The surface covered by this antibody Fv was mostly helical, with exposed hydrophobic side chains lying among acidic ones and short stretches of loop completing the site. It belonged to a phosphopantetheine-binding protein from Streptomyces sp. MUSC 14. Every structure here was predicted and every binding outcome inferred from those predictions, with nothing measured.

Target sequence: MNWDKRFEELLREYLPFLGADVPLEDDTDLRVSGLDSLGAVELLGSLEGAYGIHFVDDVLTLDTFATPAALWQTMTRLQQKKAA

Starting design: VH: EVQLAESGGGLVQPGGSLRLSCAASGFTISTRSSHWVRQVTGNGLEWVSTISRSGIILYSDSVKGRFTVSRENAKNALFLQINGLRAGDTAVYYCARGLGPSSSALDLWGRGTLVTVSS VL: DIQMTQSPSSLSASLGDRVTITCRASQTVYFPLNWYQQKPGKAPKLLIYGTSRLQIGVPSRFSGSGSGTDFTLTISSLQPEDFATYYCQQQGIFKLVTFGQGTRLEIK

Predicted starting complex, target first:
Amino acid sequence: MNWDKRFEELLREYLPFLGADVPLEDDTDLRVSGLDSLGAVELLGSLEGAYGIHFVDDVLTLDTFATPAALWQTMTRLQQKKAA
Amino acid sequence: EVQLAESGGGLVQPGGSLRLSCAASGFTISTRSSHWVRQVTGNGLEWVSTISRSGIILYSDSVKGRFTVSRENAKNALFLQINGLRAGDTAVYYCARGLGPSSSALDLWGRGTLVTVSS
Amino acid sequence: DIQMTQSPSSLSASLGDRVTITCRASQTVYFPLNWYQQKPGKAPKLLIYGTSRLQIGVPSRFSGSGSGTDFTLTISSLQPEDFATYYCQQQGIFKLVTFGQGTRLEIK
């Protein structure tokens, strides 16, 4: 998955258990890496601001926050729908 | 050092209002999430409200519509306006800080302020 | 909503004992679970965050573990200062935070 540097920087802010030198992989477990419920709410708000998108209820599932790949795929689908 | 201090509790009639204050010292309140948690004497803890670092506001269903949380950065303080008070709102009210930038794990607590709603 | 049930609600134990307190959730807990200690007349103090991580300044005799619906706080060798009430805290999806009802630990 080829997310940009901005996405990774925003995401890492809410992953306190993931060391700065540890690579963020497609399948990194975000919850094990320290993402909690308020962190997830804050992260969504940051992504909305940075990428000009709006997360709607039907895309916000527990699976959405499982991995960086899942979150990035959800976000890019929302960007593509807005542009279309 | 690093502290939170609540004030504004007291005795109030049912249907009345109070404004609780929480002063932060030793850190800047806007750099972290801020929370209100209450505790009925002899009972457990109940989350009341959250203001995230970026200003997202959340309320428990038990207080939604009656309570208003706010943060005043110039005063380095958190506030809770509590309206329409009823017997079930009698509790010690704590303000608390989230771990890291925004978290539900509460790493700093005030000493609490007692709100008593008379019967 | 998710209900958290702590077991036991109270217990008496001797100094040096290994003490285990559990939290059981009514549904799978998706985000990390936290634990707090509260002494009489004092505010709660964060002990464990991220299910198993010790908060700074917390002695290594405390440990946390668990996943899904079952979570455990363990004190490996009970000390006099551990006499307190312990609360777990779960995090709901996006807005609901729930504490367990508490476990009161008394020294025998």
């Amino acid at each position: 998955m080829n997310w940009d540097k901005r996405f990774e920087e925003l995401l890492r802010e809410y992953l306190p258990f993931l060391g700065a030198d540890v690579p963020l992989e497609d399948d990194t477990d975000l919850r094990v890496s320290g993402l909690d419920s308020l962190g997830a709410v804050e992260l969504l708000g940051s992504l909305e601001g940075a990428y000009g998108i709006h997360f709607v209820d039907d895309v916000l599932t527990l699976d959405t926050f499982a991995t960086p790949a899942a979150l990035w795929q959800t976000m890019t689908r929302l960007q593509q729908k807005k542009a279309a | 050092e690093v502290q939170l201090a609540e004030s504004g509790g007291g005795l109030v009639q049912p249907g009345g209002s109070l404004r609780l204050s929480c002063a932060a010292s030793g850190f800047t309140i806007s750099t972290r999430s801020s929370h209100w948690v209450r505790q009925v004497t002899g009972n457990g803890l109940e989350w009341v409200s959250t203001i995230s670092r970026s200003g997202i506001i959340l309320y428990s269903d038990s207080v939604k519509g009656r309570f208003t949380v706010s943060r005043e950065n110039a005063k380095n303080a958190l506030f809770l306006q509590i309206n329409g008070l009823r017997a079930g709102d009698t509790a010690v009210y704590y303000c608390a800080r989230g771990l890291g930038p925004s978290s539900s794990a509460l790493d700093l607590w005030g000493r609490g302020t007692l709100v008593t709603v008379s019967s | 909503d998710i209900q958290m049930t702590q077991s036991p609600s109270s217990l008496s134990a001797s100094l040096g004992d290994r003490v285990t307190i559990t939290c059981r959730a009514s549904q799978t807990v998706y985000f990390p679970l936290n634990w707090y200690q509260q002494k009489p007349g004092k505010a709660p103090k964060l002990l464990i965050y991220g299910t198993s991580r010790l908060q700074i300044g917390v002695p290594s005799r405390f440990s946390g573990s668990g996943s899904g619906t079952d979570f455990t706080l363990t004190i490996s060798s009970l000390q006099p200062e551990d006499f307190a009430t312990y609360y777990c805290q779960q995090q709901g999806i996006f807005k609901l935070v729930t504490f367990g009802q508490g476990t009161r630990l008394e020294i025998k």

Numbering is sequential along each chain and follows no antibody scheme. At the start, the heavy-chain loops gathered around target Leu38 and Glu42, while the light-chain loops covered target Arg31, Ser37, Leu62 and Phe65. Both chains reached target Asp36.

The first trial paired light-chain Pro32→Phe and Arg53→Tyr, and predicted affinity fell far below that of the starting design. Pro32 in CDR-L1 had rested against target Asp36, and Arg53 in CDR-L2 against target Phe17. The variant could not be placed reliably on the target, so there were no new contacts to interpret and no way to divide the blame.

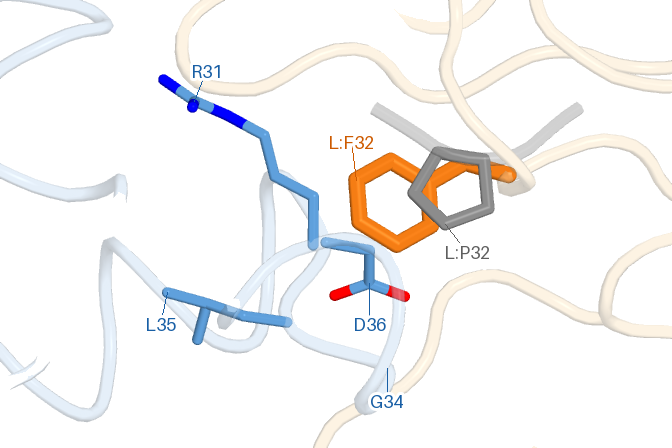
Light-chain Pro32→Phe, with the old side chain in gray, the new one in orange, and target Arg31, Gly34, Leu35 and Asp36 in blue. Here and below, any dashes link polar atoms that lie close in one sampled model; the discussion ignores those that don't recur across predictions.

The modelled affinity of the light-chain Ile93→Met variant came out about even with the running best. This CDR-L3 residue kept its contact with target Leu62 and now also reached Phe65. A flexible, nonpolar methionine suits such a patch, but the added contact brought no clear advantage, and isoleucine stayed.

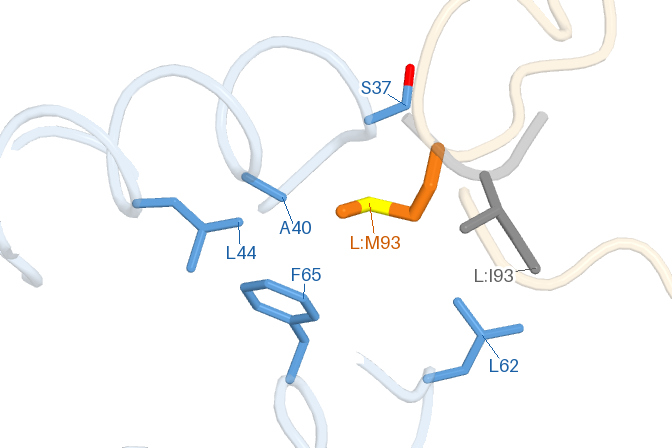
Light-chain Ile93→Met with target Ser37, Ala40, Leu44, Leu62 and Phe65.

Introduced into the running best, light-chain Phe31→Ile produced a loss in predicted binding. The CDR-L1 ring had lain against target Arg31, Leu35, Asp36, Ser37 and Ala40, whereas isoleucine only grazed Arg31. Heavy-chain Ser103 also lost its hydrogen bond to target Asp36. A short, branched side chain apparently could not cover this stretch as a broad aromatic face did.

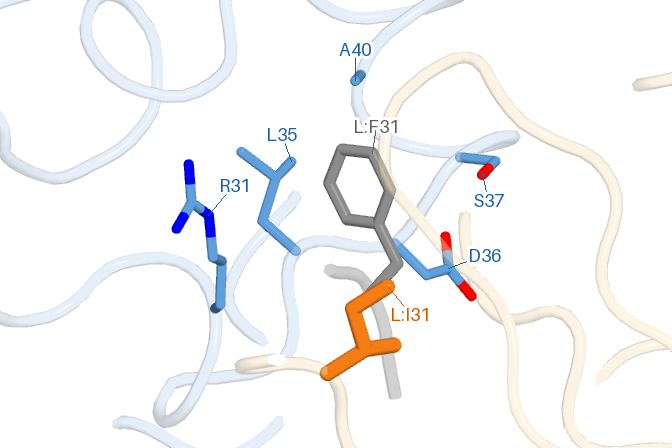
Light-chain Phe31→Ile with target Arg31, Leu35, Asp36, Ser37 and Ala40.

The light-chain Ile93→Phe variant was predicted to bind about as well as the running best. The ring exchanged contact with target Leu62 for Leu60 and Phe65, while light-chain Pro32 came away from target Asp36. One hydrophobic arrangement seemed about as good as another, and the substitution was not kept.

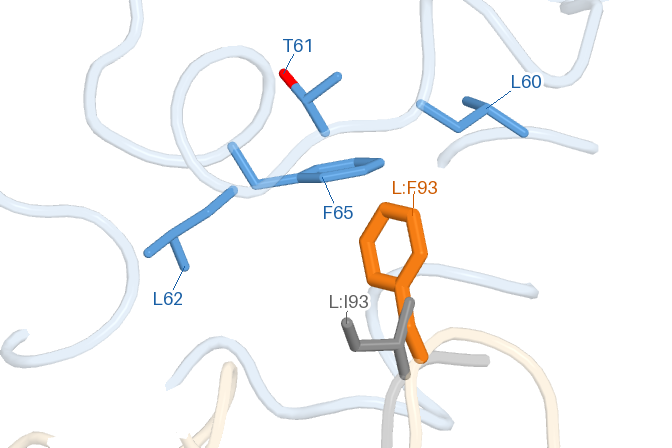
Light-chain Ile93→Phe with target Leu60, Thr61, Leu62 and Phe65.

With heavy-chain Thr50→Leu and Ser103→Arg, computed affinity diminished versus the running best. In CDR-H2, leucine only brushed target Leu38, against which threonine had packed. In CDR-H3, arginine lay along target Pro16, Phe17 and Asp36, but gave up serine's hydrogen bond to Asp36 without forming a salt bridge. Heavy-chain Arg53 also lost its salt bridge to target Glu13. The missing polar contacts may have outweighed the new packing, though neither substitution was tested alone.

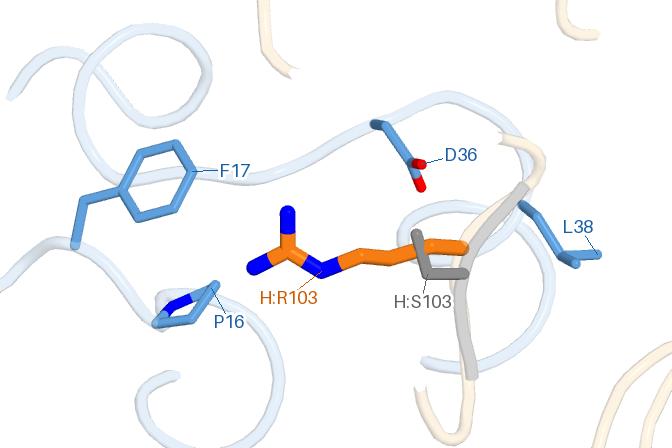
Heavy-chain Ser103→Arg with target Pro16, Phe17, Asp36 and Leu38.

The predicted affinity of the heavy-chain Thr50→Pro and Ser52→His variant came out far behind the running best. Proline made no lasting contact where threonine had met target Leu38, and histidine lost serine's hydrogen bond to target Glu42. Farther off, light-chain Gln91 no longer hydrogen-bonded to target Ser37. Proline's backbone restriction or histidine's bulk may have disturbed CDR-H2 enough to shift the wider interface.

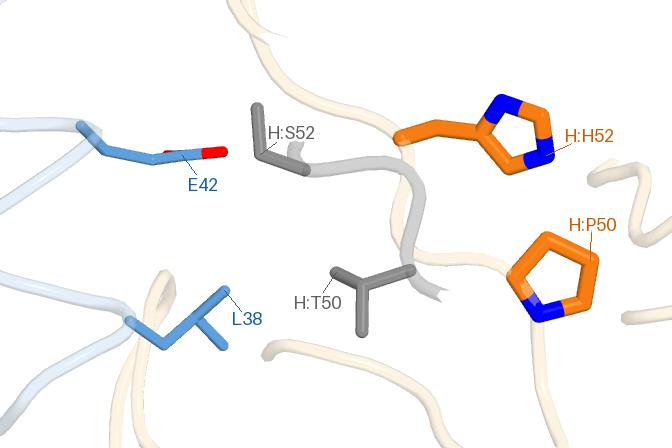
Heavy-chain Thr50→Pro and Ser52→His with target Leu38 and Glu42.

Introduced together, heavy-chain Pro101→Arg and light-chain Phe31→Leu and Gly50→Val produced a large loss in expected binding. The CDR-H3 proline and CDR-L2 glycine had only skimmed target Glu13 and Phe17, respectively, while the phenylalanine had packed extensively. No dependable bound structure emerged. Removing the ring was a plausible cause, given the isoleucine result, but the other substitutions could also have contributed.

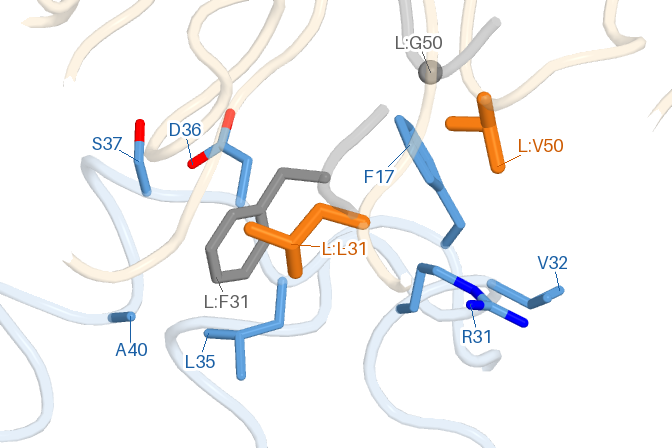
Light-chain Phe31→Leu and Gly50→Val with target Phe17, Arg31, Leu35, Asp36 and Ser37.

The variant with light-chain Tyr30→Arg and Phe31→Leu was a far weaker predicted binder than the running best. Tyr30 had packed against target Arg31 and Leu62 and hydrogen-bonded to the Leu62 backbone. The pair removed adjacent aromatic rings from CDR-L1 and could have brought a positive charge near target Arg31, but the modelled complex was too uncertain to confirm either explanation.

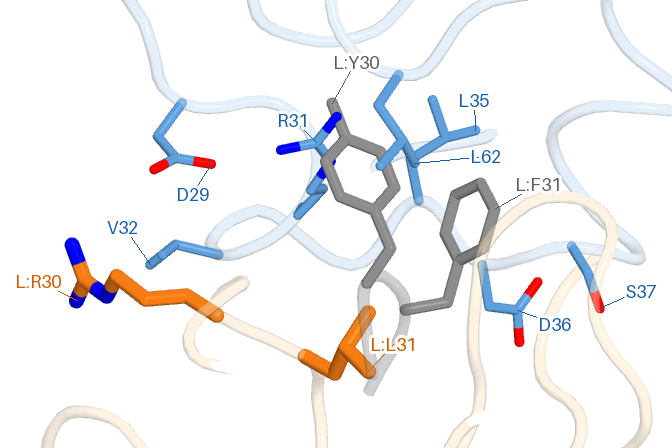
Light-chain Tyr30→Arg and Phe31→Leu with target Arg31, Leu35, Asp36, Ser37 and Leu62.

For heavy-chain Thr50→Trp with light-chain Arg53→Trp, modelled affinity diminished versus the running best. The heavy-chain tryptophan reached target Val41 as well as Leu38, and the light-chain one kept the contact with target Phe17. Elsewhere, heavy-chain Ser104 gained contacts, but light-chain Phe31 and Pro32 lost target Leu35 and Asp36, respectively. These mixed changes did not clearly explain the decline, and the starting design remained the running best.

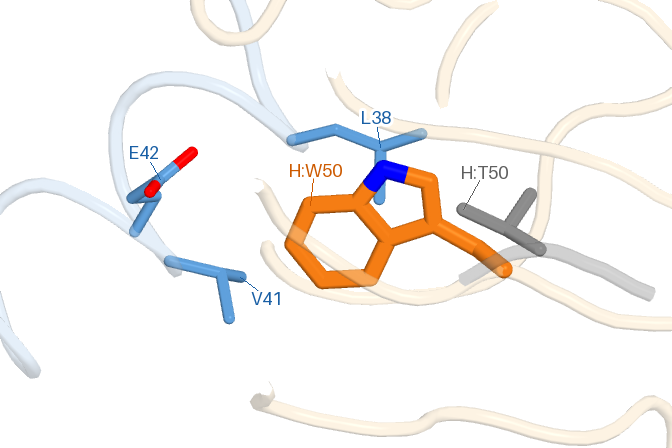
Heavy-chain Thr50→Trp with target Leu38, Val41 and Glu42.

The predicted affinity of the heavy-chain Ser54→Leu variant came out ahead of the running best. This CDR-H2 residue kept its backbone hydrogen bond to target Glu42 and traded its side-chain hydrogen bond for packing against the same glutamate. Light-chain Tyr30 also gained contact with target Phe65. Since Glu42 had other polar partners, the hydroxyl was probably dispensable, and covering the glutamate's aliphatic portion may have been worth more. Leu54 was carried forward.

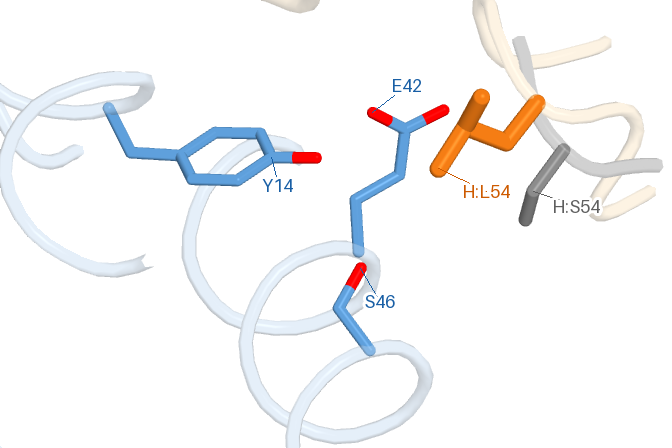
Heavy-chain Ser54→Leu with target Tyr14, Glu42 and Ser46.

With light-chain Tyr30→Phe and Gly92→Asp, computed affinity improved over the running best. Phenylalanine gave up tyrosine's hydrogen bonds to the backbone of target Leu62 and Phe65, but kept its packing and its backbone hydrogen bond to target Arg31, and added contact with Ala66. Light-chain Phe31 now reached target Phe65 too. In CDR-L3, aspartate only grazed target Ser37, as glycine had. The less polar ring may have settled better on this patch, although the credit could not be separated. Both substitutions were kept.

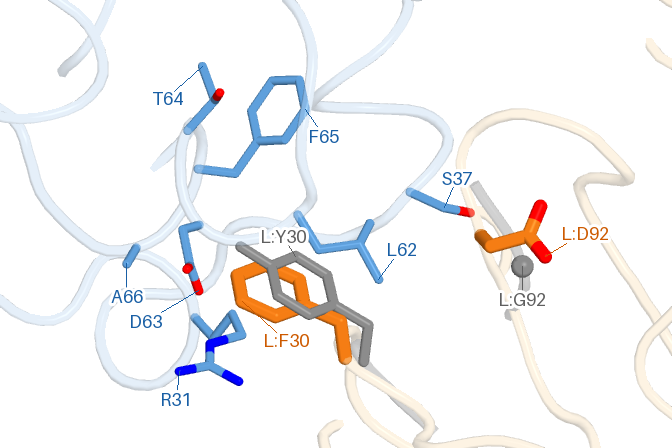
Light-chain Tyr30→Phe and Gly92→Asp with target Arg31, Ser37, Leu62, Phe65 and Ala66.

The expected affinity of the variant with heavy-chain Ser33→Asn and light-chain Asp92→Asn came out far behind the running best. The CDR-H1 asparagine made fuller contact with target Leu38 than serine had, and light-chain position 92 still only brushed target Ser37. Meanwhile heavy-chain Ser102 lost target Leu38, heavy-chain Ser104 lost its hydrogen bond to target Ser37, and light-chain Phe30 left target Ala66. Crowding around Leu38 or removal of the aspartate's charge might have been responsible.

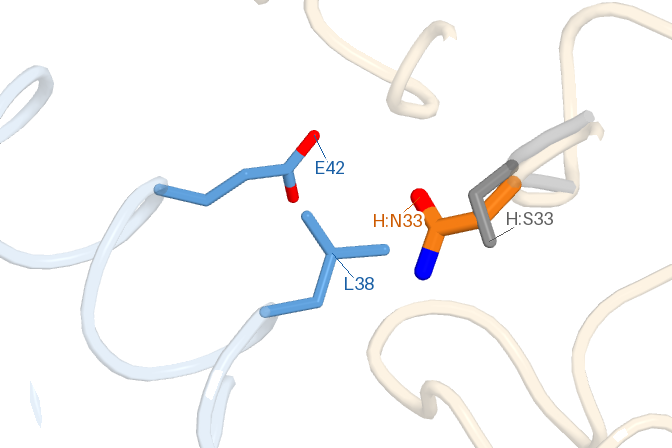
Heavy-chain Ser33→Asn with target Leu38 and Glu42.

Introduced into the running best, light-chain Phe31→Trp, Ile93→Met and Leu96→Pro produced a gain in predicted binding. Tryptophan retained the phenylalanine's contacts and added target Arg31. Methionine kept target Val41 and Phe65 and extended to Ser37, Ala40 and Leu44, while the CDR-L3 proline largely gave up leucine's packing against target Ser37 and Leu38. New hydrogen bonds joined light-chain Arg53 to the target Val32 backbone, and the light-chain Asp92 backbone to target Ser37. Broader packing plausibly helped, but methionine alone had been neutral in an earlier background, and no substitution could be singled out. All three were carried forward.

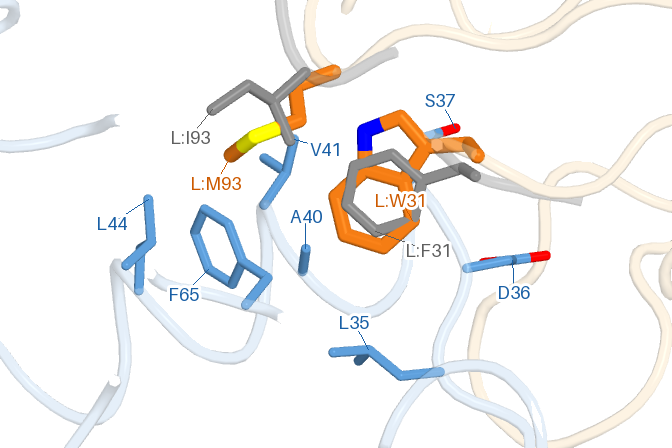
Light-chain Phe31→Trp and Ile93→Met with target Leu35, Asp36, Ser37, Ala40, Val41, Leu44 and Phe65.

The variant with heavy-chain Ser102→Asp and light-chain Phe30→Leu was modelled as a far weaker binder than the running best. Where the CDR-H3 serine had hydrogen-bonded to target Glu42, aspartate set a negative charge beside that carboxylate. Leucine kept the backbone hydrogen bond to target Arg31 but packed only against Leu62, losing the ring's contact with Arg31 and Phe65. Repulsion and reduced packing were both reasonable explanations.

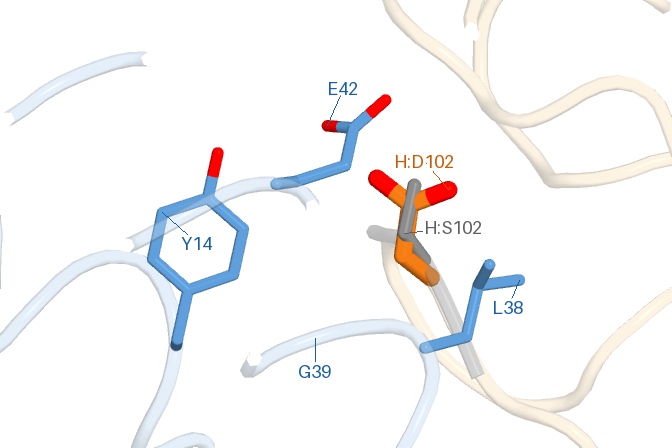
Heavy-chain Ser102→Asp with target Tyr14, Leu38, Gly39 and Glu42.

With heavy-chain Leu106→Phe and light-chain Phe30→Thr and Trp31→Phe, predicted affinity diminished sharply versus the running best. Threonine lost the packing against target Arg31 and Phe65, and the smaller ring at position 31 no longer reached target Leu35 or Phe65. The backbone hydrogen bond from light-chain Asp92 to target Ser37 also went. Heavy-chain position 106 had no persistent target contact before or after, so the reduced CDR-L1 surface seemed the likelier cause, though an indirect effect remained possible.

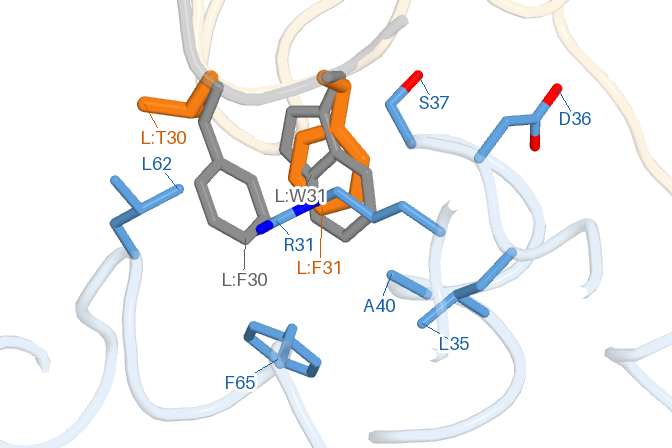
Light-chain Phe30→Thr and Trp31→Phe with target Arg31, Leu35, Ser37, Leu62 and Phe65.

The computed affinity of the heavy-chain Leu106→Met variant came out roughly even with the running best. Neither side chain engaged the target consistently from this CDR-H3 position. Heavy-chain Pro101 gained contact with target Tyr14 while heavy-chain Ser104 lost a hydrogen bond to the target Leu38 backbone, with little apparent net effect. Leucine stayed.

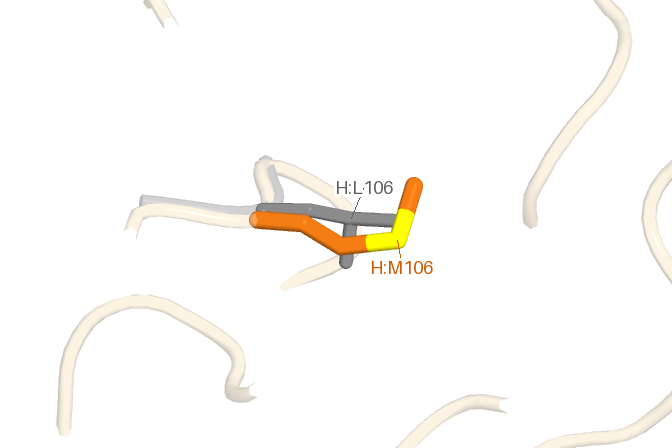
Heavy-chain Leu106→Met, with no target residue near enough to be drawn.

The best design overall carried heavy-chain Ser54→Leu and light-chain Tyr30→Phe, Phe31→Trp, Gly92→Asp, Ile93→Met and Leu96→Pro. It was predicted to bind far better than the starting design, and its interface was modelled with confidence.

Final design: VH: EVQLAESGGGLVQPGGSLRLSCAASGFTISTRSSHWVRQVTGNGLEWVSTISRLGIILYSDSVKGRFTVSRENAKNALFLQINGLRAGDTAVYYCARGLGPSSSALDLWGRGTLVTVSS VL: DIQMTQSPSSLSASLGDRVTITCRASQTVFWPLNWYQQKPGKAPKLLIYGTSRLQIGVPSRFSGSGSGTDFTLTISSLQPEDFATYYCQQQDMFKPVTFGQGTRLEIK

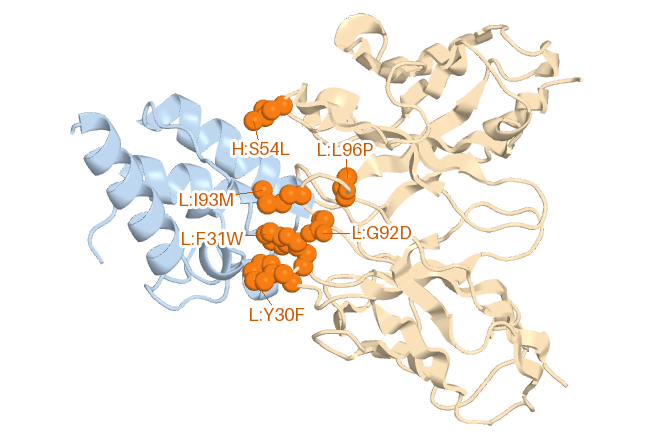
The whole final complex, with the target in pale blue, the binder in pale orange and the side chains that differ from the start as orange spheres.

Taken together, the predictions favored aromatic side chains at light-chain positions 30 and 31, with phenylalanine over target Arg31, Leu62 and Phe65 and tryptophan across Leu35, Asp36, Ser37 and Ala40. Light-chain position 93 accepted several hydrophobic residues, while Asp92 and Pro96 on that chain were supported only in combinations. Around target Asp36, Ser37 and Glu42, the favored designs kept hydrogen-bonding partners, namely light-chain Gln91 and small serines at heavy-chain positions 52 and 102 to 104. Heavy-chain Arg53 supplied a countercharge to target Glu13 and Glu42, and heavy-chain Leu54, packed against Glu42, was the only substitution to improve predicted binding on its own.

The predictions argued against smaller, nonaromatic residues at light-chain positions 30 and 31. On the weaker evidence of combined substitutions, they also disfavored an acidic residue beside target Glu42, bulky replacements for heavy-chain Ser52 or Ser103, and leucine, proline or tryptophan in place of heavy-chain Thr50.